Interviewer: A phenylalanine lies in the middle of this site, on a Rieske domain-containing protein from Actinomycetes. The target sequence is MSETVNERGGNQGAIQGGIRVARLEDVQPGEMTTVEVEGVRVLLANVGGTVRALRDSCSHEEAPLSEGELDGETVVCPWHFSSFCLRTGEALEMPAVDPVEAYAVHVVDGEVFLSRQ

The starting minibinder, 72 residues long, is QELTLEELLRMPDFRRWLRKALRVIERKLAREFKGASEGEREAATREWEGRLERAIEEWGPVRERLERAAAQ

Predicted complex (target, then binder):
């Protein structure tokens, strides 16, 4: 009959705007992991249940940020202890001064999607 | 003009950076060398201390460069 049938696909448009990179359950709170998106390494960090994503390359000397440490809402580079805001990619502690690329993150039905900001 | 360690320690932004660096090192050593021999832990500690020393050497000049750029 008519249009009274409810659609469960109302959220699928948001999925088309991003690339699925991980399951949320595989990035537990307090954990970091690395995924590859179109040849680029991207750090995923779960901060208190919210997943943040930054390019996995410190802006100072390209150190892999994923080998560093989470510290609140920041990630600390393991080579010279620069730190970056996980939400924005801004450099917060020297010697890094330039930001790293931050990605938009959407979690739909337990799946993590990334898109450019 | 190089900033001495004593001068750096008077700067709030340096102390904030240093405190964070030390915290990270402590967490790394505790997590990665849990159950390691005393010798392995000591070697890892020396390596991280060396990284910190090099990072301190880079911190001052970068700060001075940023201050100079901001003044222009």
């Amino acid at each position: 009959m008519s249009e009274t049938v409810n659609e469960r696909g109302g959220n699928q448009g948001a999925i088309q705007g991003g690339i699925r990179v991980a399951r949320l359950e595989d990035v537990q709170p307090g954990e970091m992991t690395t995924v590859e998106v179109e040849g680029v390494r991207v750090l995923l960090a779960n901060v208190g249940g919210t997943v943040r994503a930054l390019r996995d390359s410190c802006s100072h000397e390209e150190a892999p940020l994923s080998e560093g440490e989470l510290d609140g809402e920041t990630v600390v580079c393991p080579w010279h202890f620069s730190s970056f805001c996980l939400r924005t990619g801004e450099a917060l502690e020297m010697p890094a001064v330039d930001p790293v690329e931050a990605y938009a993150v959407h979690v739909v039905d337990g799946e993590v999607f990334l898109s450019r900001q | 003009q190089e900033l001495t360690l004593e001068e750096l320690l008077r700067m709030p932004d340096f102390r904030r950076w240093l405190r964070k660096a030390l915290r990270v090192i402590e967490r790394k050593l505790a997590r990665e060398f849990k159950g390691a021999s005393e010798g392995e832990r000591e070697a890892a500690t020396r390596e991280w201390e060396g990284r910190l020393e090099r990072a301190i050497e880079e911190w001052g000049p970068v700060r001075e460069r940023l201050e100079r750029a901001a003044a222009q």

How do they meet?

Designer: Every structure and binding effect here is computed, not measured. Binder helices 2 and 3 surround that phenylalanine, target F81. Helix 2 also offers basic side chains to the target's acidic E69, D71 and E93, while helix 3 lies against target loops bearing H80 and M94.

Interviewer: Each round modifies the best design so far. What does the binder substitution E58->D do?

Designer: It is predicted to destabilize the complex. On helix 3, E58 hydrogen bonds to target H60 and H80 and rests against the latter. Aspartate, probably too short to reach both, loses H80 while staying near the like charge of target E61.

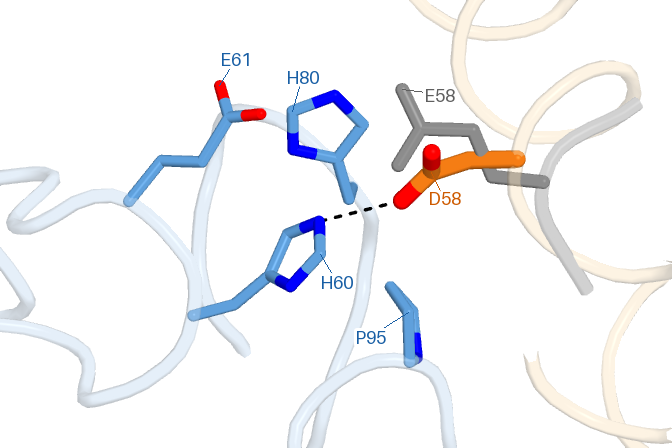
E58->D near target H60, E61 and H80, with the old side chain gray, the new one orange and target residues blue. Each close-up shows one of several predicted models, with close polar atoms joined by dashes; the text counts only contacts that most of the models share.

Interviewer: And K28->N, on helix 2?

Designer: Computed binding goes down. Lysine hydrogen bonds to the target backbone at E67 and G68. The shorter asparagine bonds to target E69 instead, and neighboring binder R27 loses its salt bridge to target D71.

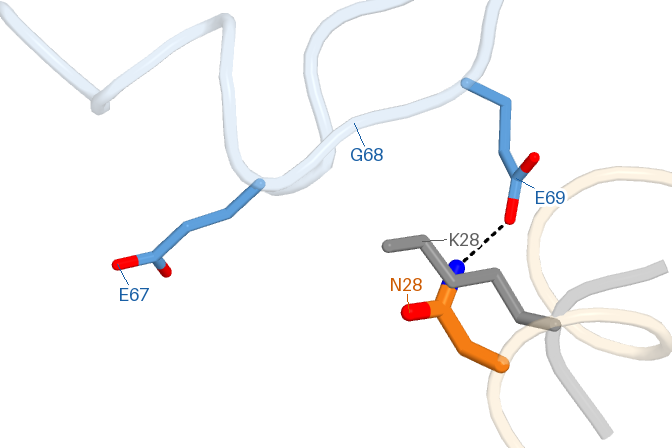
K28->N with target E67, G68 and E69.

Interviewer: What about R16->K + K20->R + R23->N + A55->M?

Designer: Predicted binding is sharply reduced. The three original basic residues form salt bridges with target E93 or D71, and A55 sits against target H80 and F81. The variant has no reliable modelled placement, so contacts cannot identify the cause.

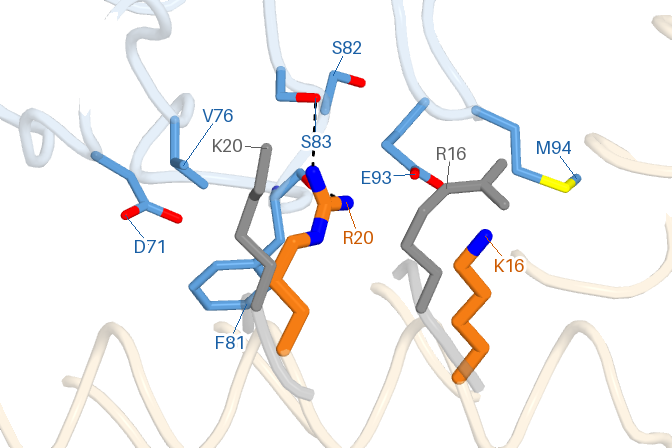
K20->R and R16->K near target D71, V76 and E93.

Interviewer: How does W17->N fare?

Designer: It comes out far behind in the prediction. This helix 2 tryptophan lies against target F81 and E93 and hydrogen bonds to the backbone of F81 and M94. Asparagine hardly reaches them. Binder K20 and W59 pick up contacts, but these apparently cannot replace the large ring.

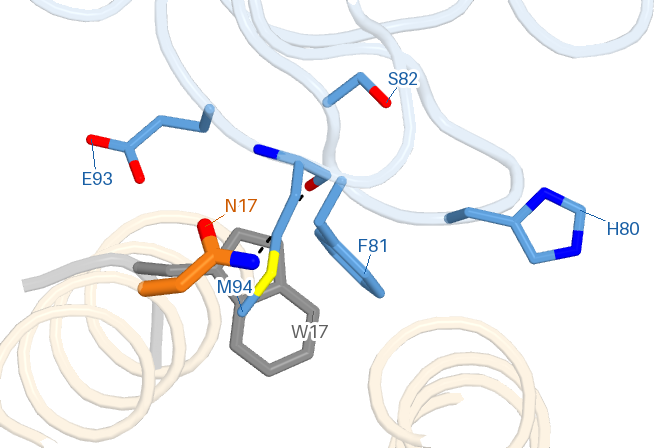
W17->N with target F81, E93 and M94.

Interviewer: Next door, R16->Y?

Designer: It underperforms in silico. Arginine forms a salt bridge with target E93, which the uncharged tyrosine only grazes. That suggests the charge pairing is useful.

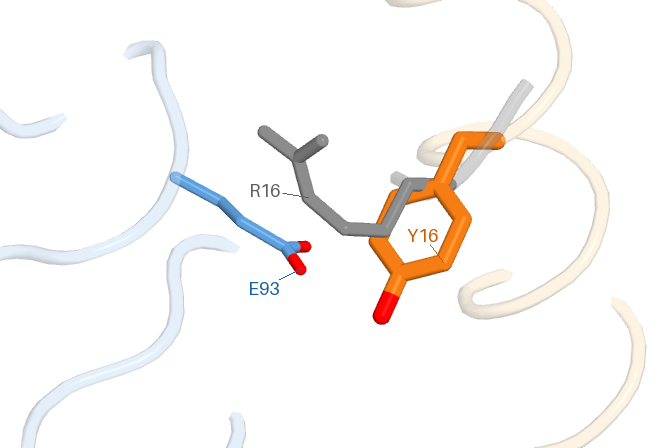
R16->Y beside target E93.

Interviewer: What comes of A21->E + V24->L + R31->K + V62->L?

Designer: Computed binding drops steeply. Originally, binder A21 and V24 touch target F81, R31 pairs with target E69, and V62 meets target M94 and P95. A charge beside the phenyl ring could be costly, but with no dependable structure for the variant, that is conjecture.

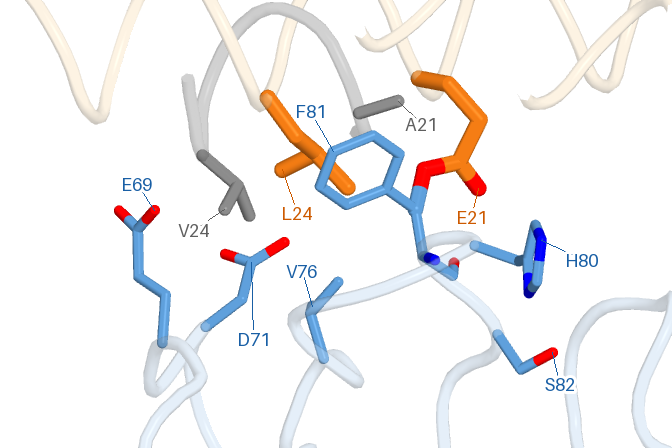
V24->L and A21->E near target E69, V76 and F81.

Interviewer: And A21->I + I25->V + L52->P + E58->D?

Designer: The combination is predicted to destabilize the complex severely. The first three positions all border target F81, proline may disrupt helix 3, and aspartate at 58 is already unfavorable alone. The variant's placement is uncertain, and the effects cannot be separated.

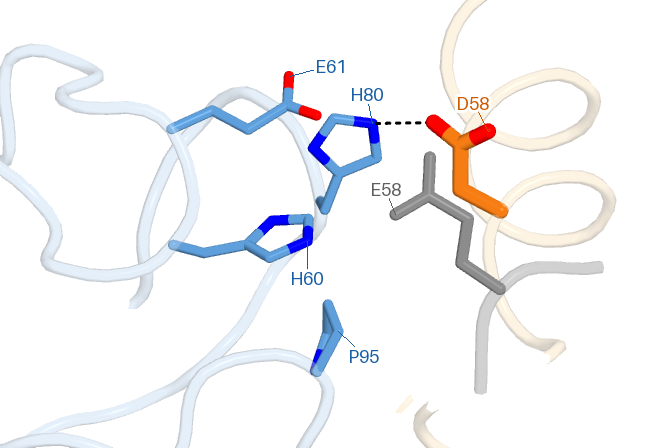
E58->D with target H60, E61 and H80.

Interviewer: Take D13->H + W17->S + V24->R + A55->M.

Designer: It underperforms badly in silico, with no convincing bound arrangement. Binder D13 only brushes the target, but W17, V24 and A55 help enclose target F81. Losing the tryptophan is a plausible contributor, given the asparagine result, and the longer side chains at 24 and 55 might add crowding.

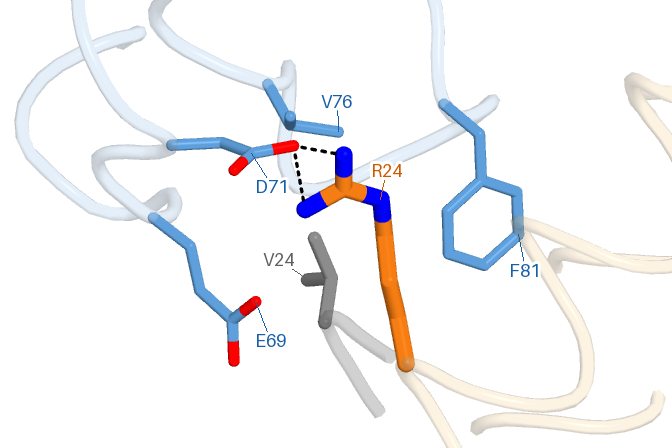
V24->R near target E69, V76 and F81.

Interviewer: What happens with K20->H?

Designer: Predicted binding is reduced. This helix 2 lysine lies along target V76 and D71, forming a salt bridge with D71 and a hydrogen bond with T74. Histidine keeps only the V76 contact, and binder W17 loses its bond to the F81 backbone. Perhaps the rigid, polar ring fits poorly here.

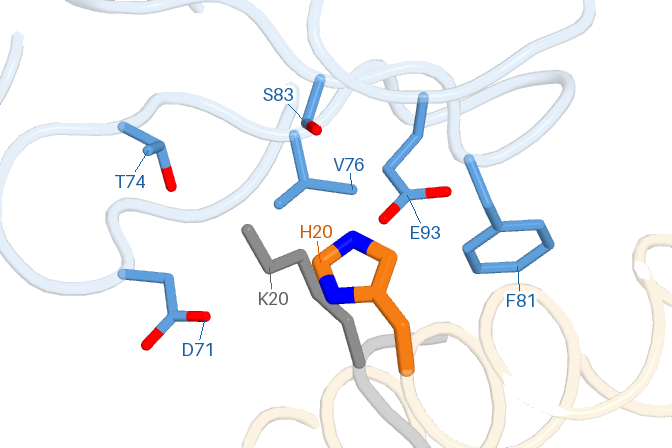
K20->H with target D71, T74 and V76.

Interviewer: How about R27->K + A44->L + W48->Y + R63->Q?

Designer: It comes out behind in the prediction. Binder R27 touches target E69, bonds to the L70 backbone and pairs with D71, whereas lysine just skims E69. Tyrosine gives up most of W48's packing against target P78 and F81. Position 63 still meets target M94, and 44 has no consistent contact either way. No single substitution can be blamed.

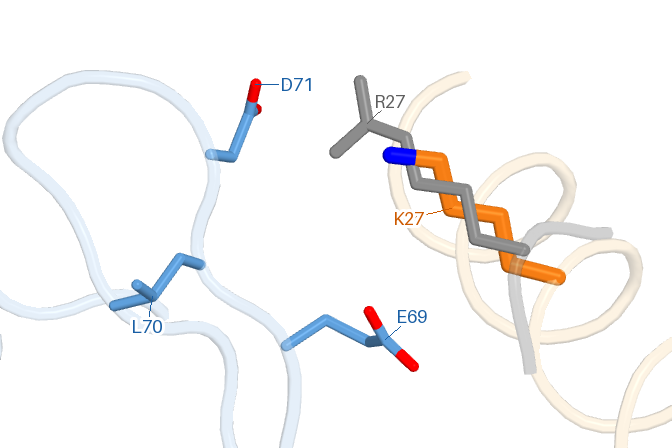
R27->K beside target E69, L70 and D71.

Interviewer: And R27->E by itself?

Designer: Computed binding falls. The arginine's contacts disappear, and a negative charge now sits near target E69. Repulsion from this acidic strand probably contributes, and binder K20 also loses contact with target T74 and V76.

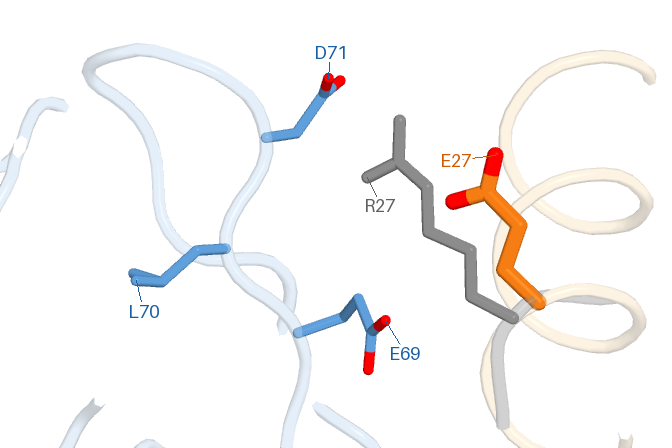
R27->E beside target E69, L70 and D71.

Interviewer: What does A21->L + R31->K + R63->E + L66->F give?

Designer: Predicted binding is greatly reduced. These positions originally span the site, from target E69 through F81 to M94 and V97. Leucine at 21 might crowd F81, but the variant cannot be placed with enough certainty to tell.

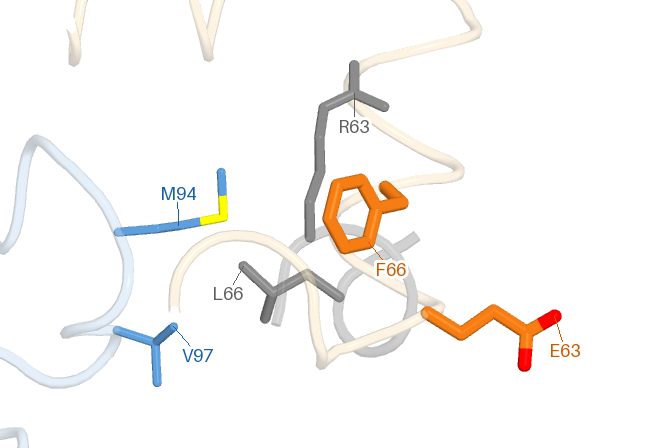
L66->F and R63->E near target M94 and V97, with the variant overlaid on the earlier design's pose.

Interviewer: What about K20->L?

Designer: It is predicted to stabilize the complex and becomes the best design so far. Leucine keeps the packing against target D71 and V76, though it gives up the salt bridge and the T74 hydrogen bond. Together with the histidine result, this suggests that an aliphatic side chain fitting against V76 matters more here than charge.

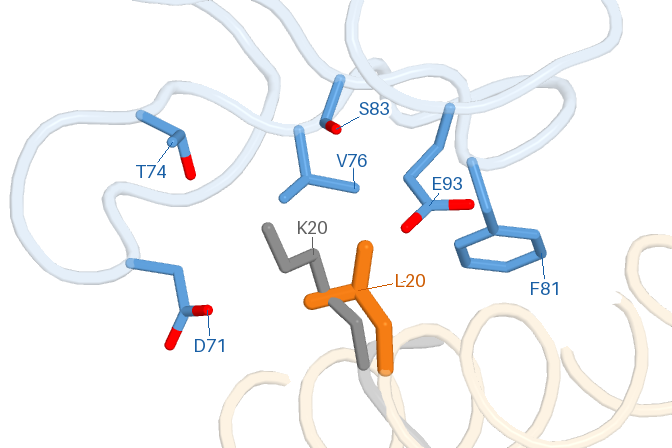
K20->L with target D71, T74 and V76.

Interviewer: With L20 carried forward, what does L66->R do?

Designer: Predicted binding is essentially unchanged, so L66 stays. Both side chains rest against target M94 and V97, with arginine's hydrocarbon stem presumably standing in for leucine on helix 3.

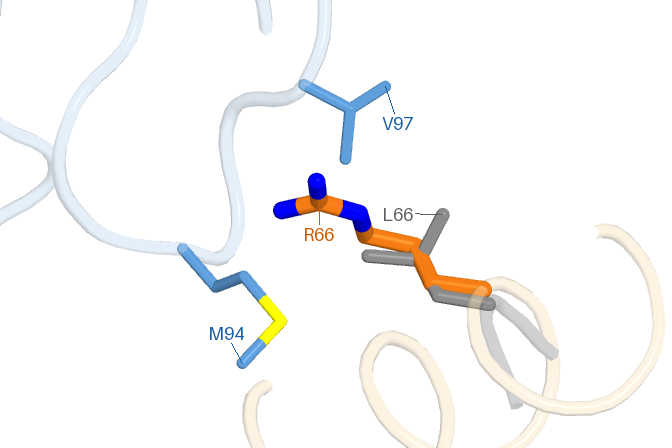
L66->R with target M94 and V97.

Interviewer: And L20->I + I25->V + K28->E + R63->E?

Designer: Computed binding goes down a long way, and no trustworthy arrangement emerges. The first two alter side chains facing target V76 and F81. Binder K28 pairs with target E69 in the best design so far, so glutamate could be repelled there, while position 63 adds another acid by target M94. Their separate costs are unknown.

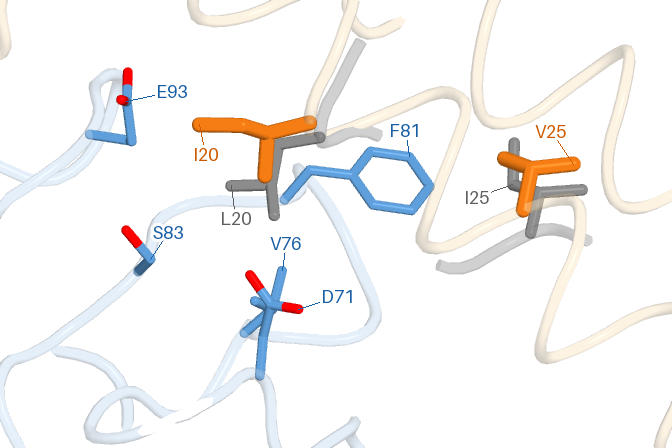
L20->I and I25->V near target V76 and F81, with the variant overlaid on the earlier design's pose.

Interviewer: How does A21->V + R23->H + R27->P + R51->Y do?

Designer: It lands far behind in the prediction. It removes two arginines that pair with target D71 and another that bonds to the target's P78 backbone. Proline may also distort helix 2, although the modelled placement is too doubtful to show what changes.

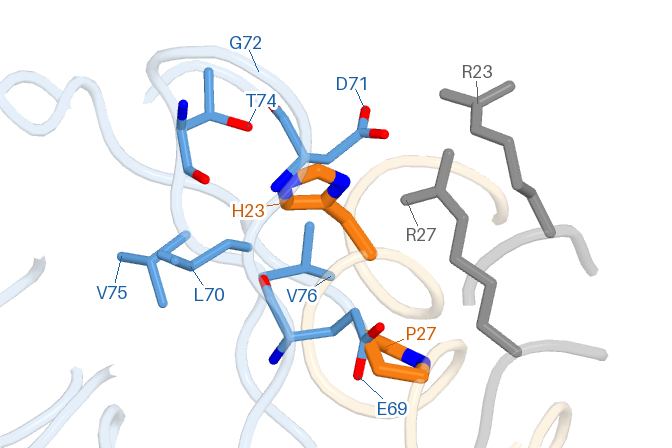
R27->P and R23->H near target E69, L70 and D71, with the variant overlaid on the earlier design's pose.

Interviewer: What of R27->I + K28->Q + W48->Y + R63->K?

Designer: It outperforms the best design so far in silico, and all four substitutions are kept. I27 lies against target E69 without arginine's bonds to L70 and D71. Q28 retains the bond to the target's E67 backbone, loses G68, and hydrogen bonds to E69 in place of a salt bridge. Y48 has only glancing contact with target F81 and P78, and K63 still meets target M94.

Elsewhere, binder R51 gains packing against target W79 and F81, and binder R54 pairs with target E61, while binder L20, A55 and E58 lose some packing. The gain may reflect this rearrangement, but no one substitution can take the credit.

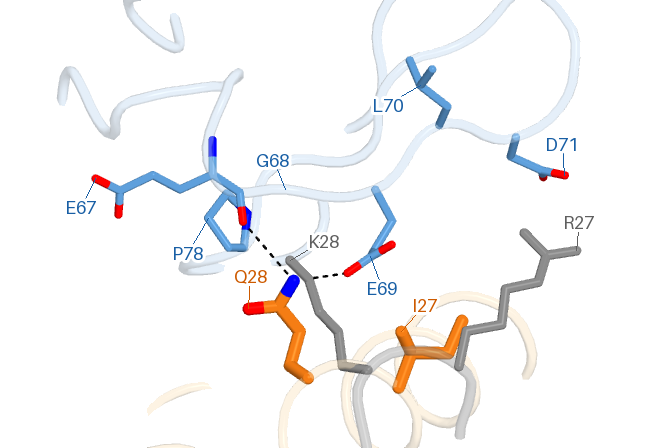
K28->Q and R27->I with target E67, G68, E69 and D71.

Interviewer: On that background, R23->N?

Designer: It comes out about level in the prediction, so R23 stays. The salt bridge to target D71 disappears and asparagine makes no lasting contact, suggesting that this pairing contributes little here.

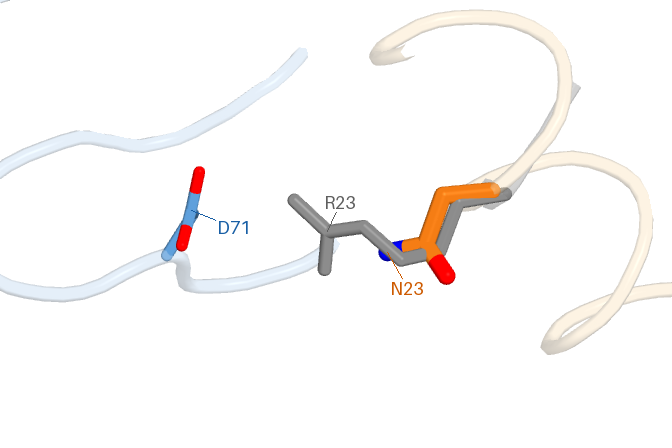
R23->N beside target D71.

Interviewer: Which design is best overall?

Designer: The one carrying K20->L + R27->I + K28->Q + W48->Y + R63->K. Its predicted binding is much improved over the start, and its interface is modelled with confidence. Its sequence is QELTLEELLRMPDFRRWLRLALRVIEIQLAREFKGASEGEREAATREYEGRLERAIEEWGPVKERLERAAAQ

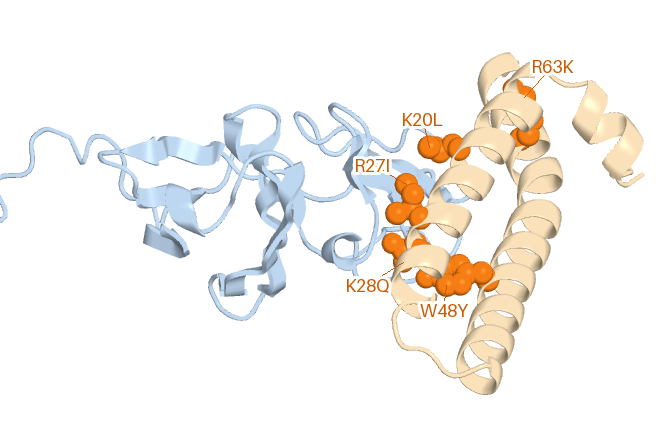
The final complex, with the target pale blue, the binder pale orange and side chains that differ from the start as orange spheres.

Interviewer: What does this target want from a binder?

Designer: The predictions favor a hydrophobic enclosure for target F81, with the clearest evidence for tryptophan at binder position 17. Binder A21, V24, I25, L52 and R51 complete it, though their individual importance is untested. Beside it, leucine at 20 suits target V76. Along helix 3, W59, V62, K63 and L66 cover target M94, and position 66 also accepts arginine.

Around that core, the predictions favor polar side chains with reach: arginine at 16 for target E93, and glutamate over aspartate at 58 by the target histidines. Facing target E69, isoleucine at 27 and glutamine at 28 work as part of a combination, so not every target acid needs a basic partner.

They argue against shrinking W17, or placing histidine at 20, glutamate at 27 or asparagine at 28. Helix prolines and larger residues at 21 also look risky, though that evidence comes only from combined substitutions.